Fitting a nanobody to a phage terminase small subunit

How does a binder grip a surface where greasy side chains, exposed backbone and charges of both signs lie close together? Covering the nonpolar parts is favorable, but each polar group stripped of water needs a new partner. That is the problem posed by our target, a P27 family phage terminase small subunit from Peptoniphilus, possibly just one domain of it.

The target sequence is: MEKKKDEKAYKRDINRMMKQVGTYNKSFEITINTFAKLLYDYQETLAMFEKTGGNVVISHTNKNGSTNIIKNPLYQSIEKMRADIITYARELGLTPAGLKKLNQELQEEKESPLDSILEKLQ

The starting nanobody is: QVQLQESGGGLVQAGGSLRLSCAASGRTLSIDIMGWFRQAPGKEREFVAAISWLFGITNYADSVKGRFTISRDNAKNTVYLQMNSLKPEDTAVYYCAAILFGSSTGRYGYWGQGTQVTVSS

Predicted complex (target, then binder):
């Protein structure tokens, strides 16, 4: 039986996952907070979408009585949030591609001629 | 833009089945949601079914739930409407329509020319 998480619970989960993969750092604090808020908002929006029928399109009746079928704004929000979730996860090293990219960037900095010179100097 | 062509309509007896197809061409990567609508003589066009292109989430009008199934084949850029247990009140011209990504109104902006379905008793 799964309970809804609040933002603090999501933040704890993000911190734990980042520590497990070795990307946690206090410099990510703003990004972590924003990602936790995004996960919470996604949870709430998804719950509302399902509660209201899970429809990708909805009926909208104009003032003059004409009815149009339009894309559900909740569905549109869910699509954007899913894309943003992947972006945040990648930036924090929580996808395989994101972790690999962060590790490659660190390796490239260490192989810099300047970095090699600095390592030799005290 | 996007061009849509329906096919598969025809005459069928009540209780029978038909499968409609909607082939999309042009900028098909921009398709967000596909749908089927129908219009009987003397009536307003009504919603039948919709499917999200990427995720396959489906919606149905109450009048067709359990009898009609919308599906898609992204490799063929084609949407299908499997119509089972057909009734005379399903008689209509059936239209395929599309909502594209980035639409500011979220309305169906692209329509096919329609295919006739006639269900005899």
């Amino acid at each position: 039986m799964e309970k809804k998480k609040d933002e603090k619970a999501y933040k704890r989960d993000i911190n734990r996952m980042m520590k497990q993969v070795g990307t946690y750092n206090k410099s990510f604090e703003i990004t972590i907070n924003t990602f936790a808020k995004l996960l919470y908002d996604y949870q709430e929006t998804l719950a509302m979408f399902e509660k209201t029928g899970g429809n990708v399109v909805i009926s909208h009746t104009n003032k003059n009585g004409s009815t149009n079928i339009i894309k559900n704004p909740l569905y549109q929000s869910i699509e954007k949030m899913r894309a943003d979730i992947i972006t945040y996860a990648r930036e924090l090293g929580l996808t395989p591609a994101g972790l690999k990219k962060l590790n490659q960037e660190l390796q490239e900095e260490k192989e810099s001629p300047l970095d090699s010179i600095l390592e030799k100097l005290q | 833009q996007v061009q849509l062509q329906e096919s598969g309509g025809g005459l069928v007896q009540a209780g029978g089945s038909l499968r409609l197809s909607c082939a999309a061409s042009g900028r098909t990567l921009s398709i967000d949601i596909m749908g089927w609508f129908r219009q009987a003589p003397g009536k307003e066009r009504e919603f039948v079914a919709a499917i999200s292109w990427l995720f396959g989430i489906t919606n149905y009008a109450d009048s067709v739930k359990g009898r009609f199934t919308i599906s898609r084949d992204n490799a063929k850029n084609t949407v299908y409407l499997q119509m089972n247990s057909l009734k005379p009140e399903d008689t209509a011209v059936y239209y395929c329509a599309a909502i594209l990504f980035g639409s500011s109104t979220g309305r169906y902006g692209y329509w096919g020319q329609g295919t006739q379905v006639t269900v005899s008793s």

Residues are numbered sequentially along each chain, not by an antibody scheme. All structures and effects here come from modelling, and none has been checked by experiment. Each trial is compared with the reference, the best design so far, and every substitution is in the binder.

We begin with Ile33 to Val, in CDR1. The isoleucine packs against the target's Val56, Val57, Lys71 and Tyr75. Predicted affinity is essentially unchanged, and the reference stays. Valine only grazes those residues, which suggests that the extra carbon of isoleucine contributes little.

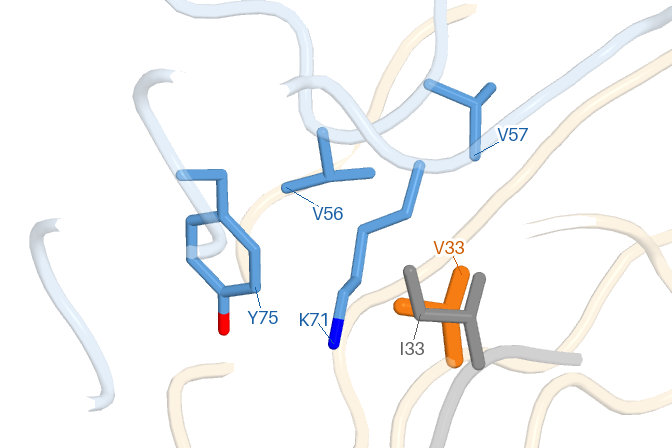
Ile33 to Val beside the target's Val56, Val57, Lys71 and Tyr75, with the old side chain gray, the new one orange and target residues blue. Here and below, any dashes link polar atoms that lie close in one sampled model; the description keeps to bonds found in a majority of the models.

Next door, we try Asp32 to Gly. The aspartate packs on the target's Lys71 and forms a salt bridge with it, while lying near the like charge of the target's Glu79. Predicted affinity falls. Glycine makes no lasting contact, although the binder's Phe55 now rests on the target's Arg82. Losing the bridge probably costs more than relieving the repulsion returns.

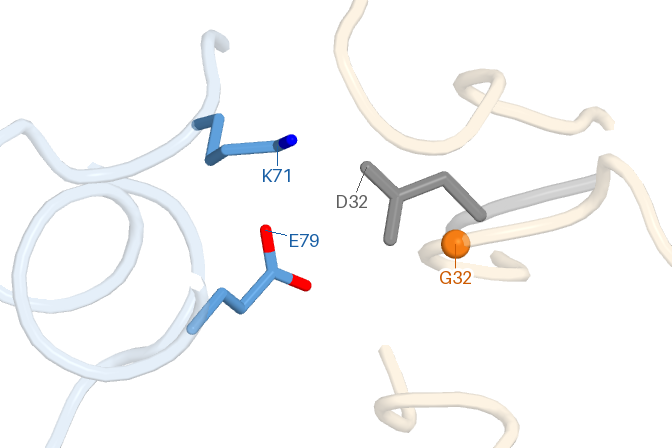
Asp32 to Gly, with the target's Lys71 and Glu79.

In CDR2 comes Ser52 to Asn. The serine packs against the target's Tyr75 and hydrogen-bonds to it. This lowers predicted affinity, and the model cannot place the binder reliably. Asparagine can also hydrogen-bond, so its size or geometry may be the difficulty.

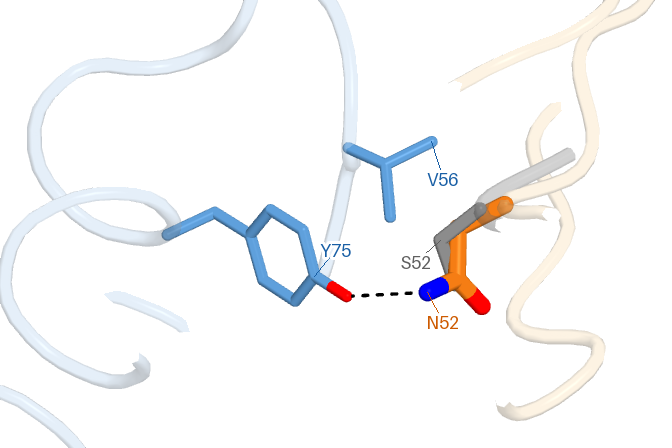
Ser52 to Asn, with the target's Val56 and Tyr75.

The following trial combines Ser52 to Phe, Phe55 to Trp and Tyr108 to Trp. On the target, Ser52 meets Tyr75, Phe55 brushes Tyr75, Glu79 and Arg82, and Tyr108 covers Val57 and Ile69. Predicted affinity falls sharply, with no dependable pose. All three side chains grow, so crowding is plausible, but we cannot say where.

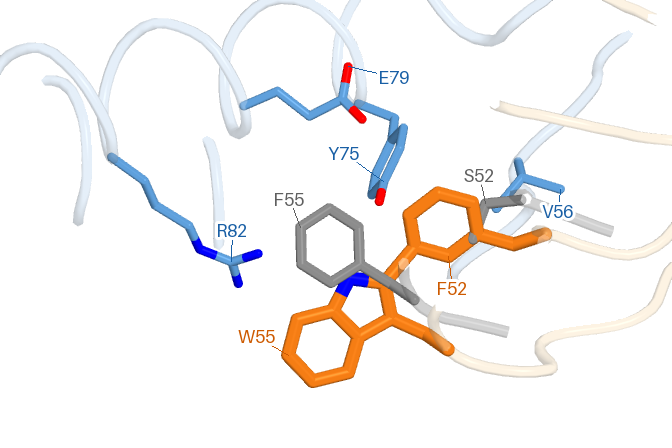
Ser52 to Phe and Phe55 to Trp, with the target's Val56, Tyr75, Glu79 and Arg82.

Now take Asp32 to Glu, which lengthens the acid paired with the target's Lys71. The result is a fall in predicted affinity. Glutamate keeps the packing, the bridge and the nearness to the target's Glu79, and the binder's Arg107 gains contact with the target's Asn68. These contacts do not explain the loss; perhaps the shorter acid simply fits with less strain.

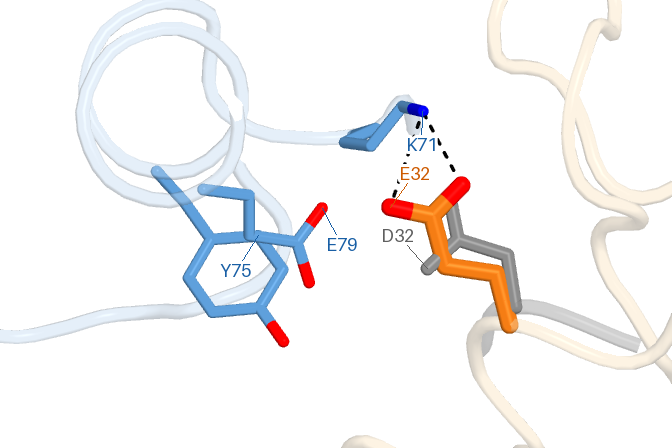
Asp32 to Glu, with the target's Lys71, Tyr75 and Glu79.

Ile33 to Leu, Ser52 to Asn and Ile57 to Leu arrive together. All three original residues touch the target's Tyr75, and both isoleucines also meet its Val56. Predicted affinity falls steeply, and no trustworthy pose emerges. Asn52 was unfavorable alone, and the altered branching of the leucines may add to the penalty.

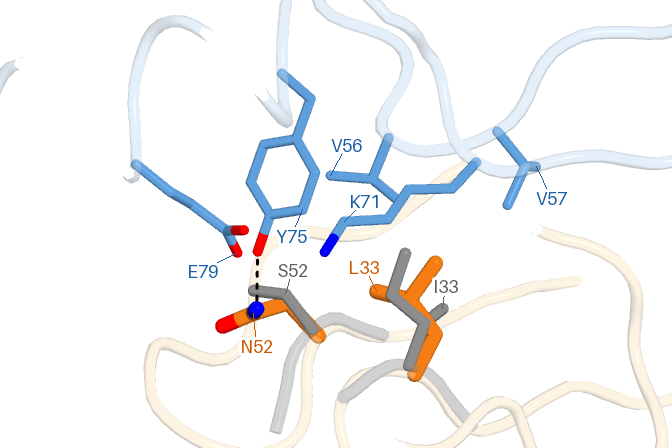
Ile33 to Leu and Ser52 to Asn, with the target's Val56, Val57, Lys71, Tyr75 and Glu79.

Next is Phe55 to Glu, replacing the CDR2 ring that skims the target's Tyr75, Glu79 and Arg82. Predicted affinity rises, and this design becomes the reference. Glutamate forms a salt bridge with Arg82, and both packs on and hydrogen-bonds to Tyr75. A loosely placed ring has apparently given way to a group that complements its polar neighbors.

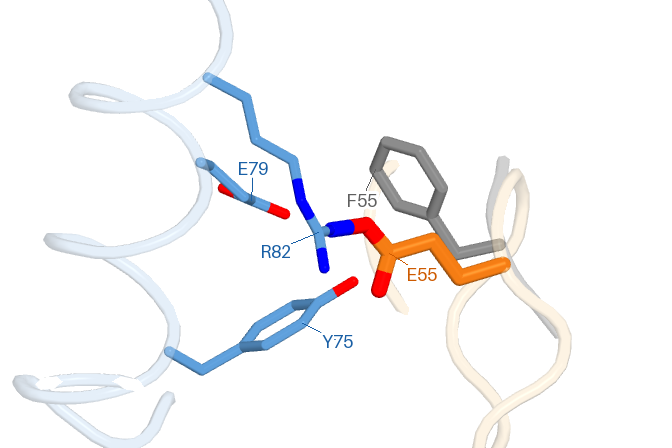
Phe55 to Glu, with the target's Tyr75, Glu79 and Arg82.

On that background we make Asp32 to Pro, Glu55 to Leu and Asn59 to Gln. The acids pair with the target's Lys71 and Arg82, while Asn59 hydrogen-bonds to the target's Asn55 and the backbone of its Gly54, Val56 and Val57. There is a large fall in predicted affinity. Proline and leucine offer packing but no salt bridges, and glutamine keeps its hydrogen bonds only to the valine backbones. The missing charge pairs are a likely cause, though the effects cannot be separated.

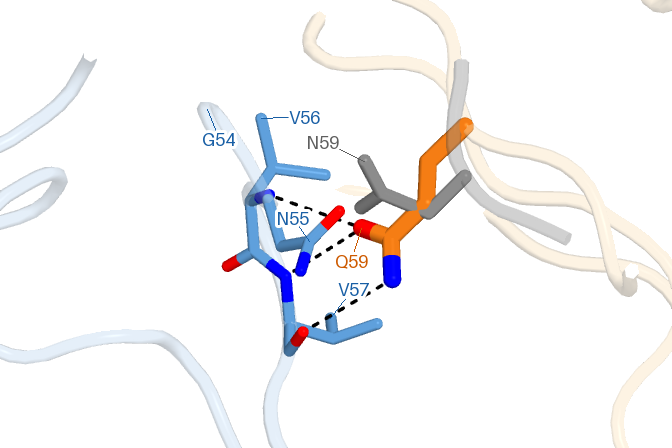
Asn59 to Gln, with the target's Gly54, Asn55, Val56 and Val57.

Then come Ile33 to Val, Ile57 to Trp and, in CDR3, Gly106 to Gln. In the reference, Ile33 has its original contacts, Ile57 rests on the target's Val56, and Gly106 makes a backbone hydrogen bond with the target's Lys71. Predicted affinity rises, and all three are carried into a new reference.

Val33 packs on the target's Val56 and Lys71, and Trp57 spans its Phe49 and Tyr75. Gln106 keeps the backbone bond, adds another hydrogen bond to Lys71, and packs on both Lys71 and the target's Gln76. The binder's Ser52 loses its hydrogen bond to Tyr75, and Asn59 loses those to the target's Gly54 and Asn55. Since Val33 was neutral earlier, the gain plausibly comes from tryptophan, glutamine or both, but neither is tried alone.

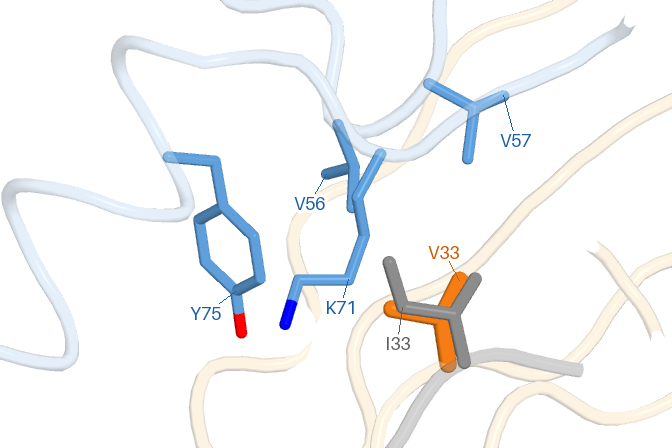
Ile33 to Val, with the target's Val56, Val57, Lys71 and Tyr75.

We move to Asp32 to Asn, Leu54 to Gln and Thr105 to Leu. Asp32 bridges to the target's Lys71, while Leu54 and Thr105 only brush its Arg82 and Ile70, respectively. Predicted affinity falls a long way, and the pose becomes uncertain. Neutralizing the aspartate is a natural suspect, without clearing the other substitutions.

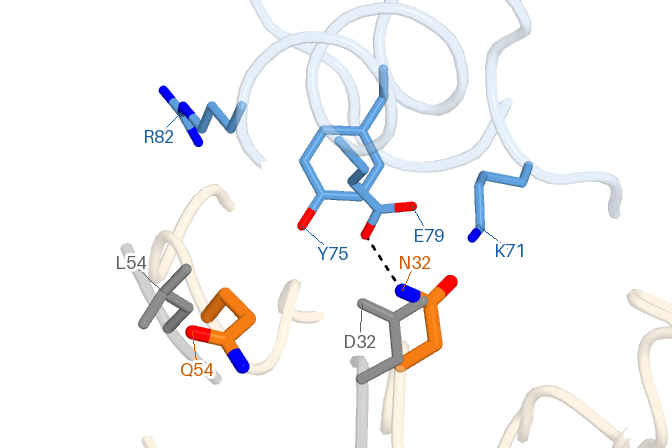
Asp32 to Asn and Leu54 to Gln, with the target's Lys71, Tyr75, Glu79 and Arg82.

Asp32 to Leu, by itself, puts a hydrocarbon of similar shape in place of the partner of the target's Lys71. The fall in predicted affinity is large, with no reliable placement. Leucine cannot pair with lysine and presumably sits poorly between charged neighbors.

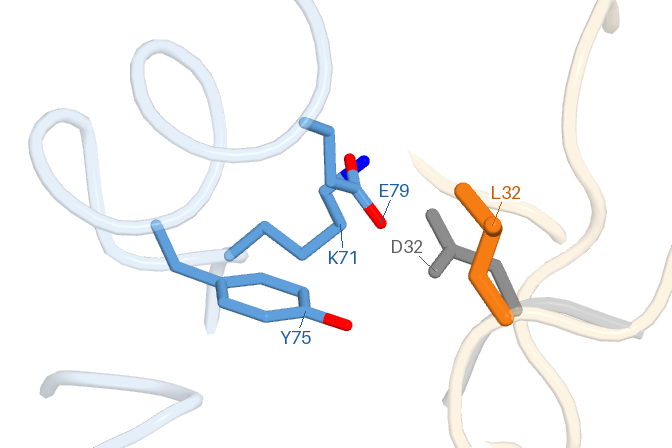
Asp32 to Leu, laid onto the reference pose, with the target's Lys71, Tyr75 and Glu79.

Phe101 to Tyr adds a hydroxyl to a CDR3 ring that grazes the target's Glu79. Predicted affinity holds about level, so the reference stands. Tyrosine touches just as lightly, and the binder's Gln106 stops packing on the target's Lys71. The hydroxyl seems to find no useful partner.

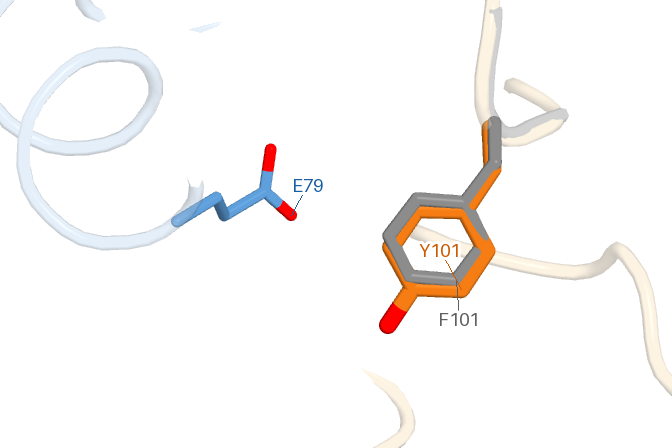
Phe101 to Tyr, with the target's Glu79.

Another trial joins Asp32 to Glu, Ser52 to Met and Phe101 to Tyr. On the target, Asp32 holds Lys71, Ser52 now packs on Val56 and Tyr75, and Phe101 skims Glu79. Predicted affinity falls heavily, and the model settles on no convincing pose. Tyr101 alone was neutral, which points toward Glu32, already unfavorable, and the bulkier Met52.

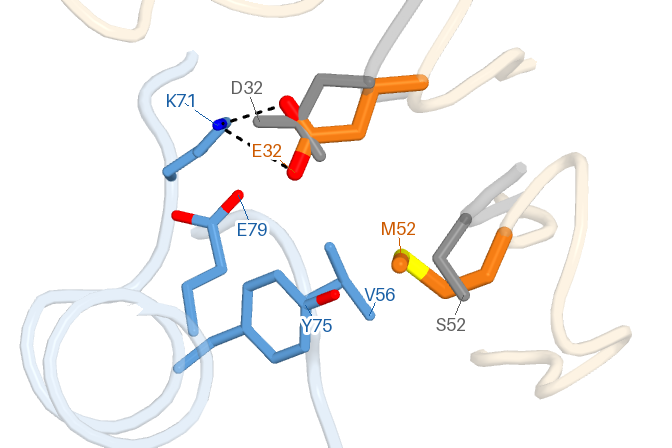
Asp32 to Glu and Ser52 to Met, with the target's Val56, Lys71, Tyr75 and Glu79.

Consider Asp32 to Asn, Ser52 to Trp and Trp57 to Arg. These alter the bridge to the target's Lys71, the small residue against its Val56 and Tyr75, and the ring on its Phe49 and Tyr75. Again predicted affinity falls far, leaving the placement unresolved. Lost charge, crowding and lost aromatic packing could each contribute.

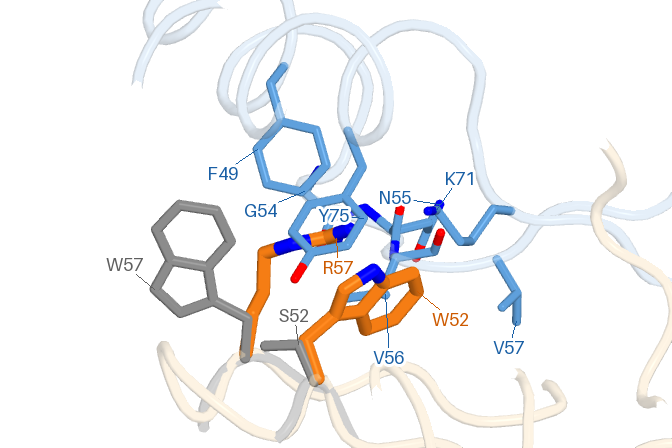
Trp57 to Arg and Ser52 to Trp, laid onto the reference pose, with target residues including Phe49, Val56 and Tyr75.

Now we make Ser52 to Val, Trp57 to Ile and Tyr108 to Gly. On the target, the serine contacts Val56 and Tyr75, the tryptophan Phe49 and Tyr75, and the tyrosine Val57 and Ile69. Predicted affinity falls markedly, without a credible pose. Removing two rings probably uncovers nonpolar surface, and valine may fit poorly where serine sat.

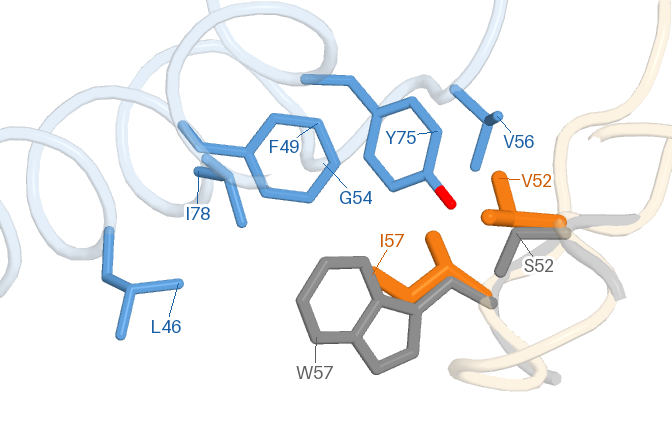
Trp57 to Ile and Ser52 to Val, laid onto the reference pose, with target residues including Phe49, Val56 and Tyr75.

Asp32 to Lys reverses the charge that faces the target's Lys71 and Glu79. It brings a steep fall in predicted affinity, and no secure pose. Lysine might in principle pair with Glu79, but losing the bridge and repelling Lys71 appear to matter more.

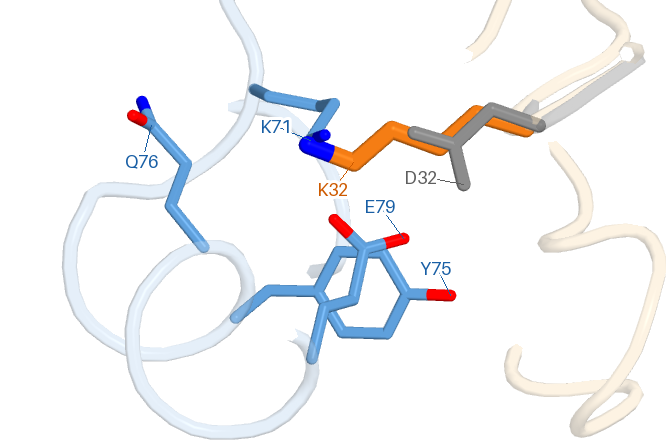
Asp32 to Lys, laid onto the reference pose, with the target's Lys71, Tyr75, Gln76 and Glu79.

The best design overall therefore carries Ile33 to Val, Phe55 to Glu, Ile57 to Trp and Gly106 to Gln. Its predicted affinity is far above that of the start, although confidence in the modelled interface is only moderate.

Its sequence is: QVQLQESGGGLVQAGGSLRLSCAASGRTLSIDVMGWFRQAPGKEREFVAAISWLEGWTNYADSVKGRFTISRDNAKNTVYLQMNSLKPEDTAVYYCAAILFGSSTQRYGYWGQGTQVTVSS

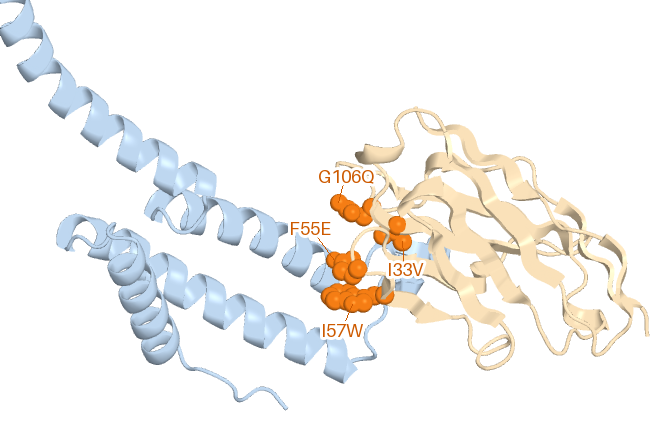
The final complex, with the target pale blue, the binder pale orange and side chains that differ from the start as orange spheres.

So what does this target want? The predictions favor acids facing its basic residues: aspartate specifically at binder position 32 for Lys71, and glutamate at 55 for Arg82 and Tyr75. They favor, as a set, valine at 33, tryptophan at 57 across the target's Phe49 and Tyr75, and glutamine at 106 against its Lys71 and Gln76.

The modelled interface also rests on the binder's Phe37, Phe47, Ala50 and Tyr108 covering the target's strand residues Val57 and Ile69, and on the binder's Asn59 hydrogen-bonding to target backbone, though none of these is varied alone. Position 33 tolerates isoleucine, and 101 takes phenylalanine or tyrosine. The predictions argue against replacing Asp32, even with glutamate, and against enlarging Ser52, although only asparagine is tried there by itself. More tentatively, they discourage removing the rings at 57 and 108.